The target is a DUF6438 domain-containing protein from Tenacibaculum.

Target sequence: MKETPLLYYGKTPCMGKCPVFDMYVYNDGKVIYKGLQNVTLEGEHKFSLSKNQLQEIEDELKKVDFNIKNETIRDLPSTILKYNGKKLSVRNKEKIKDLVRLLEKIIE

Starting minibinder sequence: NPPSPADLSLREMFRFFYFLKEKGDPVADHLLRNADFLDLEDPEDIQYIRRNVEMFARKHPDYYRYFFNQ

Structure prediction before any mutation:
């Protein structure tokens, strides 16, 4: 299968017990999640988004400024987004918090 | 006796991550795929990398010893 995800969402390690995972969201609403470290869901899990969930995520993605600077903050993980050939890495999630909330809700 | 993570160069630390990735460690693979968030001229980001080497050395003491003792 040569399918490219609509969105990659990941979190890098921190010096505490921060979750480390990969999440891939596809145009048809398929989600592949890989919980790697310090996560409630360990290993590979698959989810299916409703049309409304996928639309909400796409609407929030359109608001993301992919030019946000990633400030170095001691011991904080970075949040990684890859969308439409663009990449964002941020330690301060405030400007993307609504998108993060939608994505985190998938794996609750 | 392998060296302490405190004595490793940045190059040595990244070579260890690539070795762990080849051995199937998914956290090492994840870190390498996303490493460009790091400013390799910033001492805090260098320390972040070094602390990850410390974590991997505790997780894989035999791999750490093998890799740095050749």
């Amino acid at each position: 299968m040569k399918e490219t995800p609509l969105l990659y969402y990941g979190k890098t390690p921190c010096m505490g017990k921060c979750p480390v995972f990969d999440m891939y969201v596809y145009n048809d609403g398929k989600v592949i999640y890989k919980g790697l470290q310090n996560v409630t869901l360990e290993g590979e899990h698959k989810f299916s988004l409703s049309k409304n969930q996928l639309q909400e995520i796409e609407d929030e993605l359109k608001k993301v400024d992919f030019n946000i600077k990633n400030e170095t903050i001691r011991d904080l993980p970075s949040t990684i987004l890859k969308y439409n050939g663009k990449k964002l890495s941020v330690r301060n999630k405030e400007k993307i918090k609504d998108l993060v909330r939608l994505l985190e809700k998938i794996i609750e | 006796n392998p060296p302490s993570p405190a004595d490793l160069s940045l190059r040595e630390m990244f070579r260890f991550f690539y070795f762990l990735k080849e051995k199937g460690d998914p956290v090492a693979d994840h870190l390498l795929r996303n490493a460009d968030f790091l400013d390799l001229e910033d001492p805090e980001d260098i320390q972040y990398i070094r602390r990850n080497v410390e974590m991997f050395a505790r997780k894989h003491p035999d791999y750490y010893r093998y890799f740095f003792n050749q």

All structures and binding effects described here are computed predictions, not laboratory measurements.

The first mutant makes two swaps in the binder's second helix, V27→E and H30→L, and ranks far worse than the start. V27 lies against target L36 and Q37, while H30 touches target V20 and L36 and hydrogen-bonds to D22 and the K11 backbone. The mutant cannot be placed reliably on the target. A charge beside leucine and the loss of hydrogen bonding are both plausible causes.

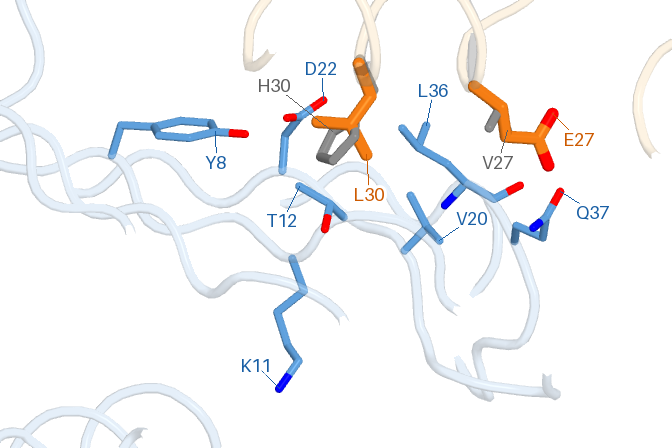
V27→E and H30→L are laid onto the earlier pose near target K11, D22 and L36, with old side chains gray, new ones orange and target residues blue. Throughout, dashed lines are the polar contacts of just the one model drawn; some don't hold up in repeat predictions, and the text doesn't count them.

With N34→I, also in helix 2, predicted affinity decreases sharply. The asparagine hydrogen-bonds to target Y8 and rests on I80. An isoleucine side chain cannot make that bond, which may be why no dependable complex emerges.

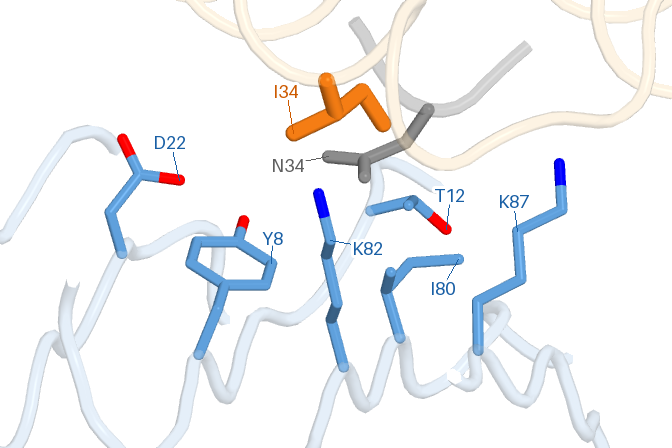
N34→I is shown with target Y8, I80 and K82.

The H30→Q mutant is predicted to bind more tightly and becomes the working design. Glutamine keeps the bonds to target D22 and the K11 backbone, gives up V20 and adds a bond to the F21 backbone. Nearby, binder N34 gains a bond to target K82, and binder F37 shifts from target T12 and S78 toward K87 and L88. An amide, able to donate and accept hydrogen bonds, may fit these polar groups better than a ring does.

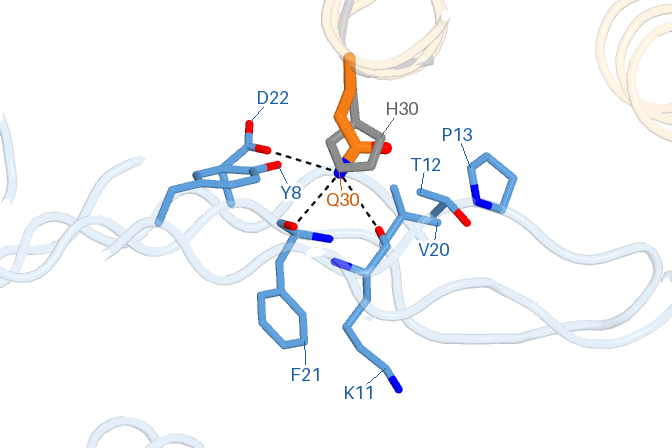
H30→Q is shown with target K11, F21 and D22.

Pairing V27→I with E44→D, in helix 3, makes the modelled interaction weaker. Isoleucine keeps valine's target neighbours and also reaches P13, and aspartate settles against target T72, which glutamate only grazes. However, binder P26 leaves target L36, and binder K59 loses its hydrogen bond to target Q37. Extra bulk at position 27 may displace them, though neither swap is tested alone.

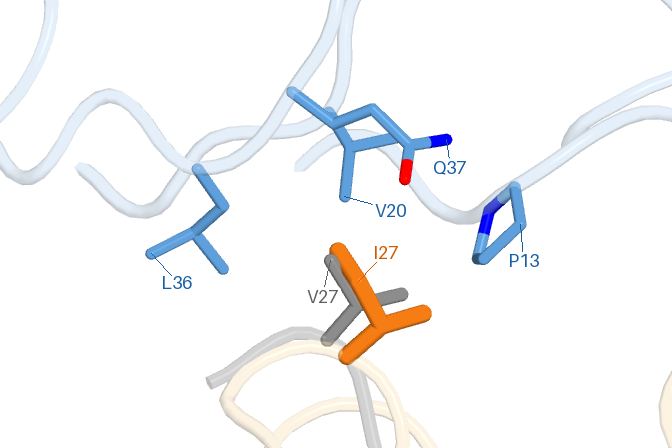
V27→I is shown with target P13, V20, L36 and Q37.

D45→E, in helix 3, leaves predicted affinity about the same, so the working design keeps aspartate. The longer side chain turns a marginal contact with target R91 into a salt bridge, but that brings no evident benefit here.

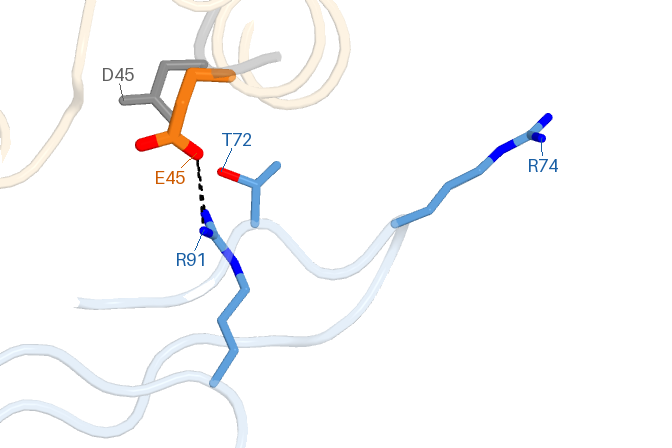
D45→E is shown with target T72, R74 and R91.

For F37→E, in helix 2, the predicted effect is negative. The phenyl ring covers target strand residues I80, K87, L88 and S89, whereas glutamate retains only K87 and S89. A negative charge near a lysine apparently cannot make up for the lost nonpolar packing.

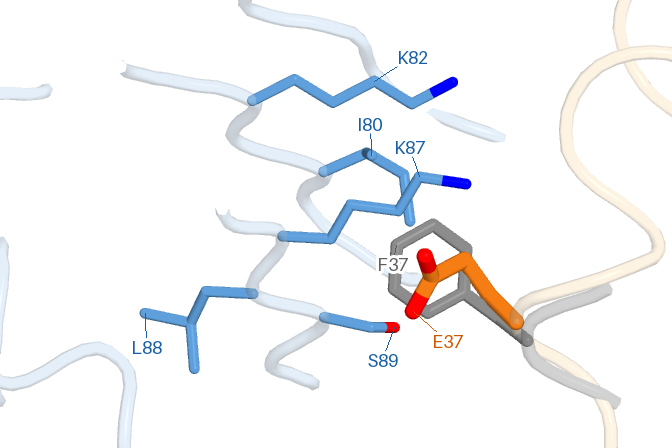
F37→E is shown with target I80, K87, L88 and S89.

The next mutant combines A35→Y in helix 2 with N52→I in helix 3. Predicted affinity increases, and both swaps join the working design. Position 35 has no lasting contact with the target before or after. At 52, asparagine only brushes target P13, while isoleucine sits against both P13 and C14. Binder V27 and L31 also close in on that proline, although binder Q30 loses its bond to target D22 and binder F37 moves back toward target T12. Better nonpolar cover of this loop is a likely explanation, but the tyrosine could contribute indirectly.

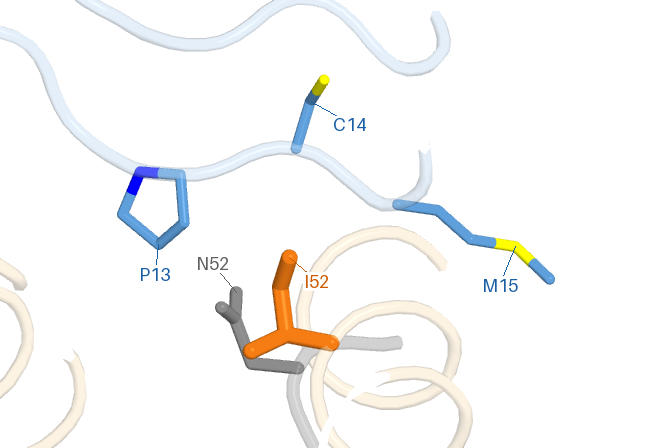
N52→I is shown with target P13, C14 and M15.

A mutant carrying V27→Q and Q30→M is predicted to bind far more weakly. It yields no trustworthy complex, so only the old contacts offer clues. A polar group replaces the valine lying on target P13, V20 and L36, and methionine cannot reproduce glutamine's bonds to the target backbone at K11 and F21. As in the first mutant, either change could be responsible.

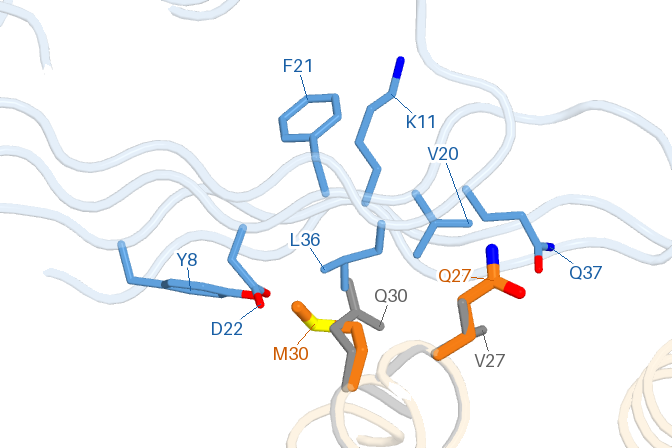
V27→Q and Q30→M are laid onto the earlier pose near target K11, V20, F21 and L36.

M55→S, in helix 3, ranks worse. The binder's methionine lies against target M15, which the short serine scarcely reaches, and binder P26 also slips off target L36. This suggests that the target's methionine favors a long, nonpolar partner.

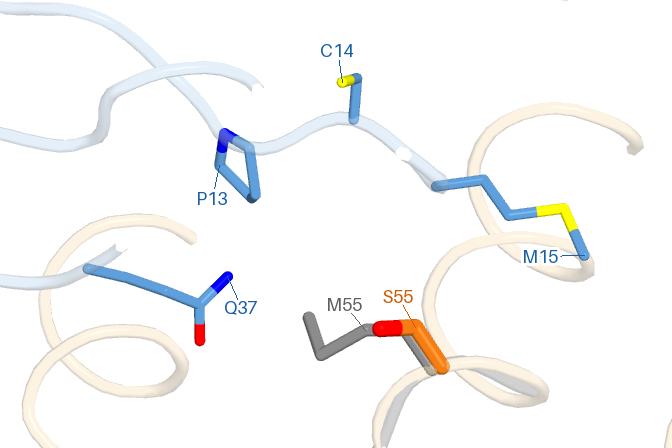
M55→S is shown with target P13, C14 and M15.

The modelled interaction gets weaker with R33→K, in helix 2. Arginine forms a salt bridge with target D22, but lysine, despite its equal charge, finds no stable partner. Binder Q30 regains its bond to D22, while binder N34 and F37 lose target Y8 and I80, respectively. Arginine's reach and broad hydrogen-bonding tip probably matter here.

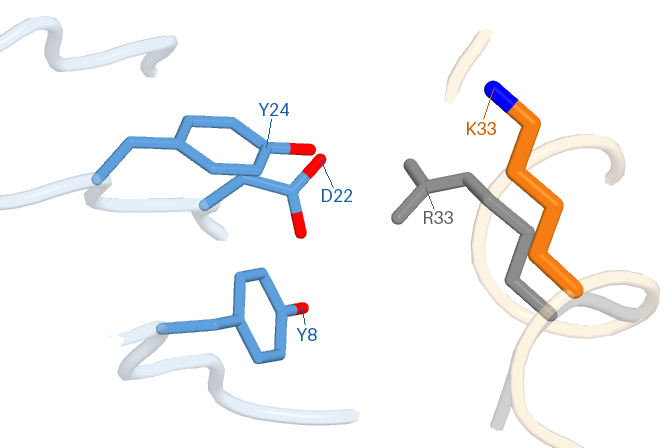
R33→K is shown with target Y8, D22 and Y24.

When E44→D and D45→E are made together, the predicted effect is positive, and the working design takes both. D44 rests on target T72, where glutamate made only glancing contact. E45 keeps the salt bridge to target R91 that aspartate makes in this background, but drops the hydrogen bond to T72. Binder F37 trades target T12 and S78 for K82, K87 and L88, and binder L31 leaves target P13. Earlier, D45→E was neutral and E44→D belonged to a losing pair, so a swap's value seems to depend on the residues around it.

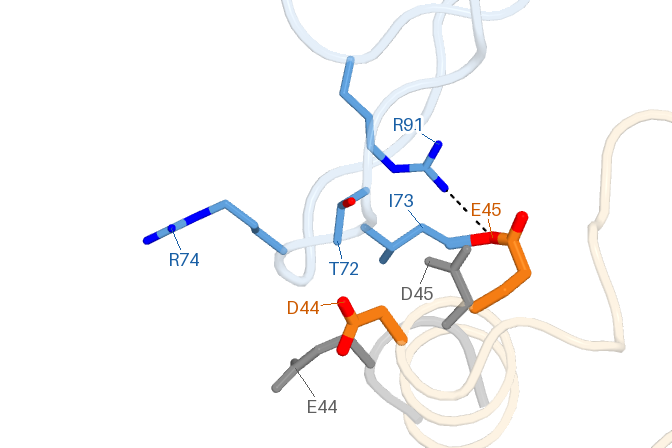
E44→D and D45→E are shown with target T72, R74 and R91.

Predicted affinity decreases with E45→I. Isoleucine touches target T72 but cannot pair with R91, and the lost salt bridge is probably worth more than the new packing.

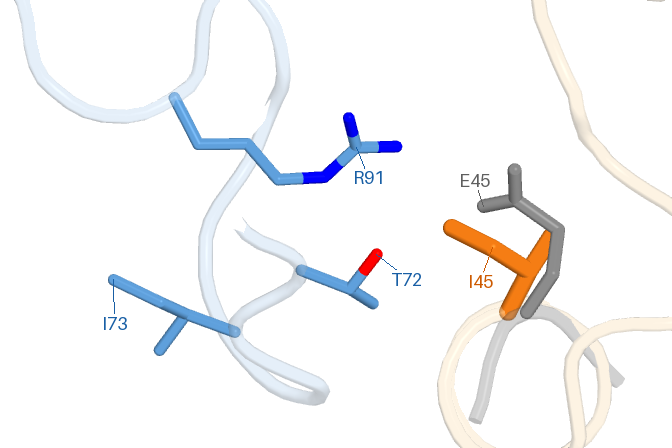
E45→I is shown with target T72, I73 and R91.

The mutant with Q30→H and M55→Q ranks worse. Histidine bonds to target K11 and D22 but not F21, and glutamine at 55 exchanges packing against target M15 for a bond to the C14 backbone. Despite some new contacts elsewhere, binder V27 pulls away from target P13, V20 and L36. Earlier single swaps at these positions suggest that both changes may cost something.

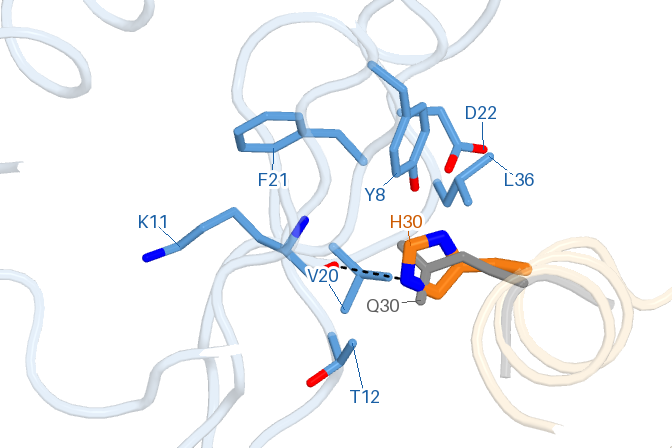
Q30→H is shown with target K11, V20, F21 and D22.

Combining F37→W with E45→M has a negative predicted effect. Tryptophan keeps target I80 but lies toward T12 and S78, abandoning K82, K87, L88 and S89. Methionine, like isoleucine before it, touches target T72 and forfeits the R91 salt bridge. That loss could be enough, so the larger ring's own effect is uncertain.

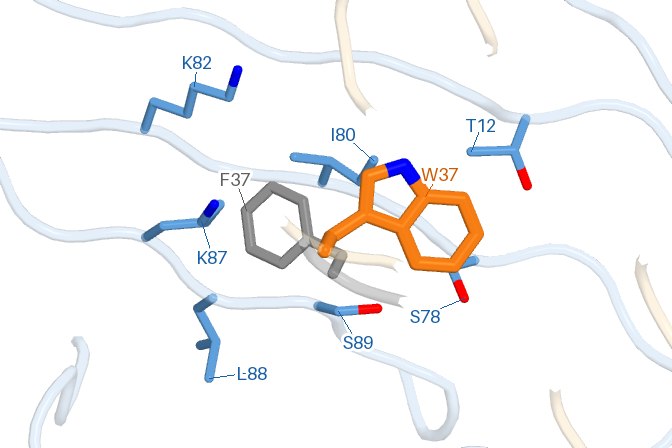
F37→W is shown with target T12, S78, I80 and K87.

With E45→Y and R51→F, both in helix 3, the design is predicted to bind more weakly. Tyrosine loses target R91 and only skims N70. Phenylalanine preserves arginine's contact with target M15 but not its salt bridge to D75. Removing these charge pairs likely explains the decline, though their shares cannot be separated.

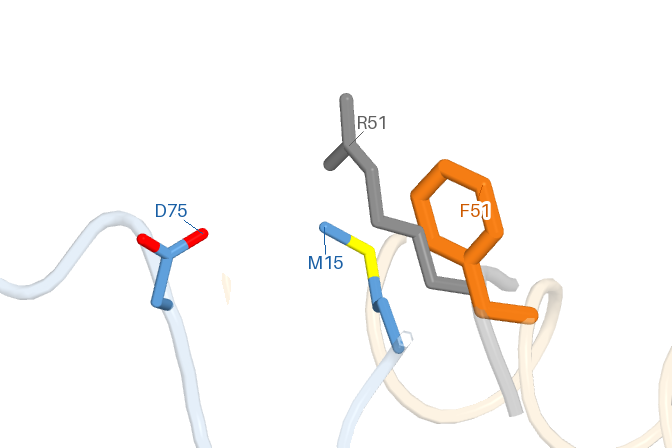
R51→F is shown with target M15 and D75.

Q30→N ranks about level with the working design, which retains glutamine. The shorter amide bonds to target D22 and the K11 backbone and touches V20 and L36, but misses F21. The F21 bond therefore appears dispensable. Histidine has the same partners as asparagine, so these contacts alone do not explain its poorer showing.

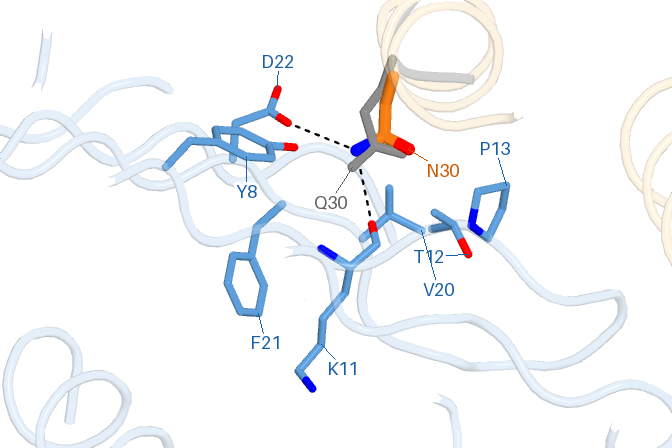
Q30→N is shown with target K11, V20, F21 and D22.

The best design overall carries H30→Q, A35→Y, E44→D, D45→E and N52→I. It ranks far better than the start, and its interface is predicted with confidence.

Final sequence: NPPSPADLSLREMFRFFYFLKEKGDPVADQLLRNYDFLDLEDPDEIQYIRRIVEMFARKHPDYYRYFFNQ

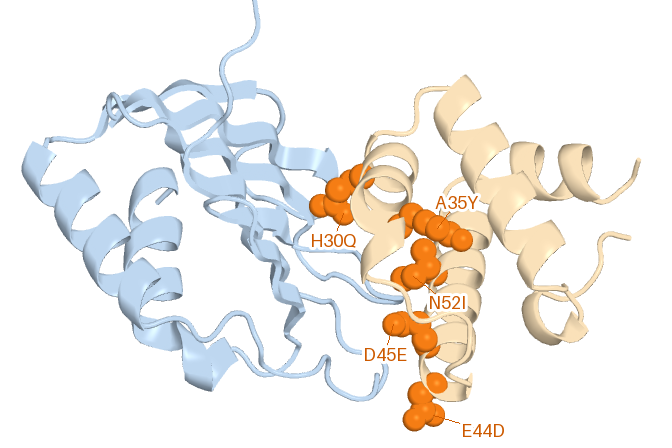
The final complex is shown with the target pale blue, the binder pale orange and the side chains that differ from the start as orange spheres.

Against this target, the predictions favor a helix 2 that mixes nonpolar packing with well-placed polar groups. They prefer a compact valine at binder position 27 for target P13, V20 and L36, and an amide at 30 for target D22 and the K11 backbone. Arginine at 33 pairs with target D22, asparagine at 34 bonds to target Y8 and K82, and phenylalanine at 37 covers target I80 and L88.

On helix 3, they favor nonpolar I52 and M55 against the target's P13–M15 loop, aspartate at 44 together with glutamate at 45 facing target T72 and R91, and probably arginine at 51 for target D75. They argue against making 27 polar while making 30 nonpolar, replacing 34 or 45 with hydrophobic residues, putting polar side chains at 37 or 55, and treating lysine as a substitute for arginine at 33.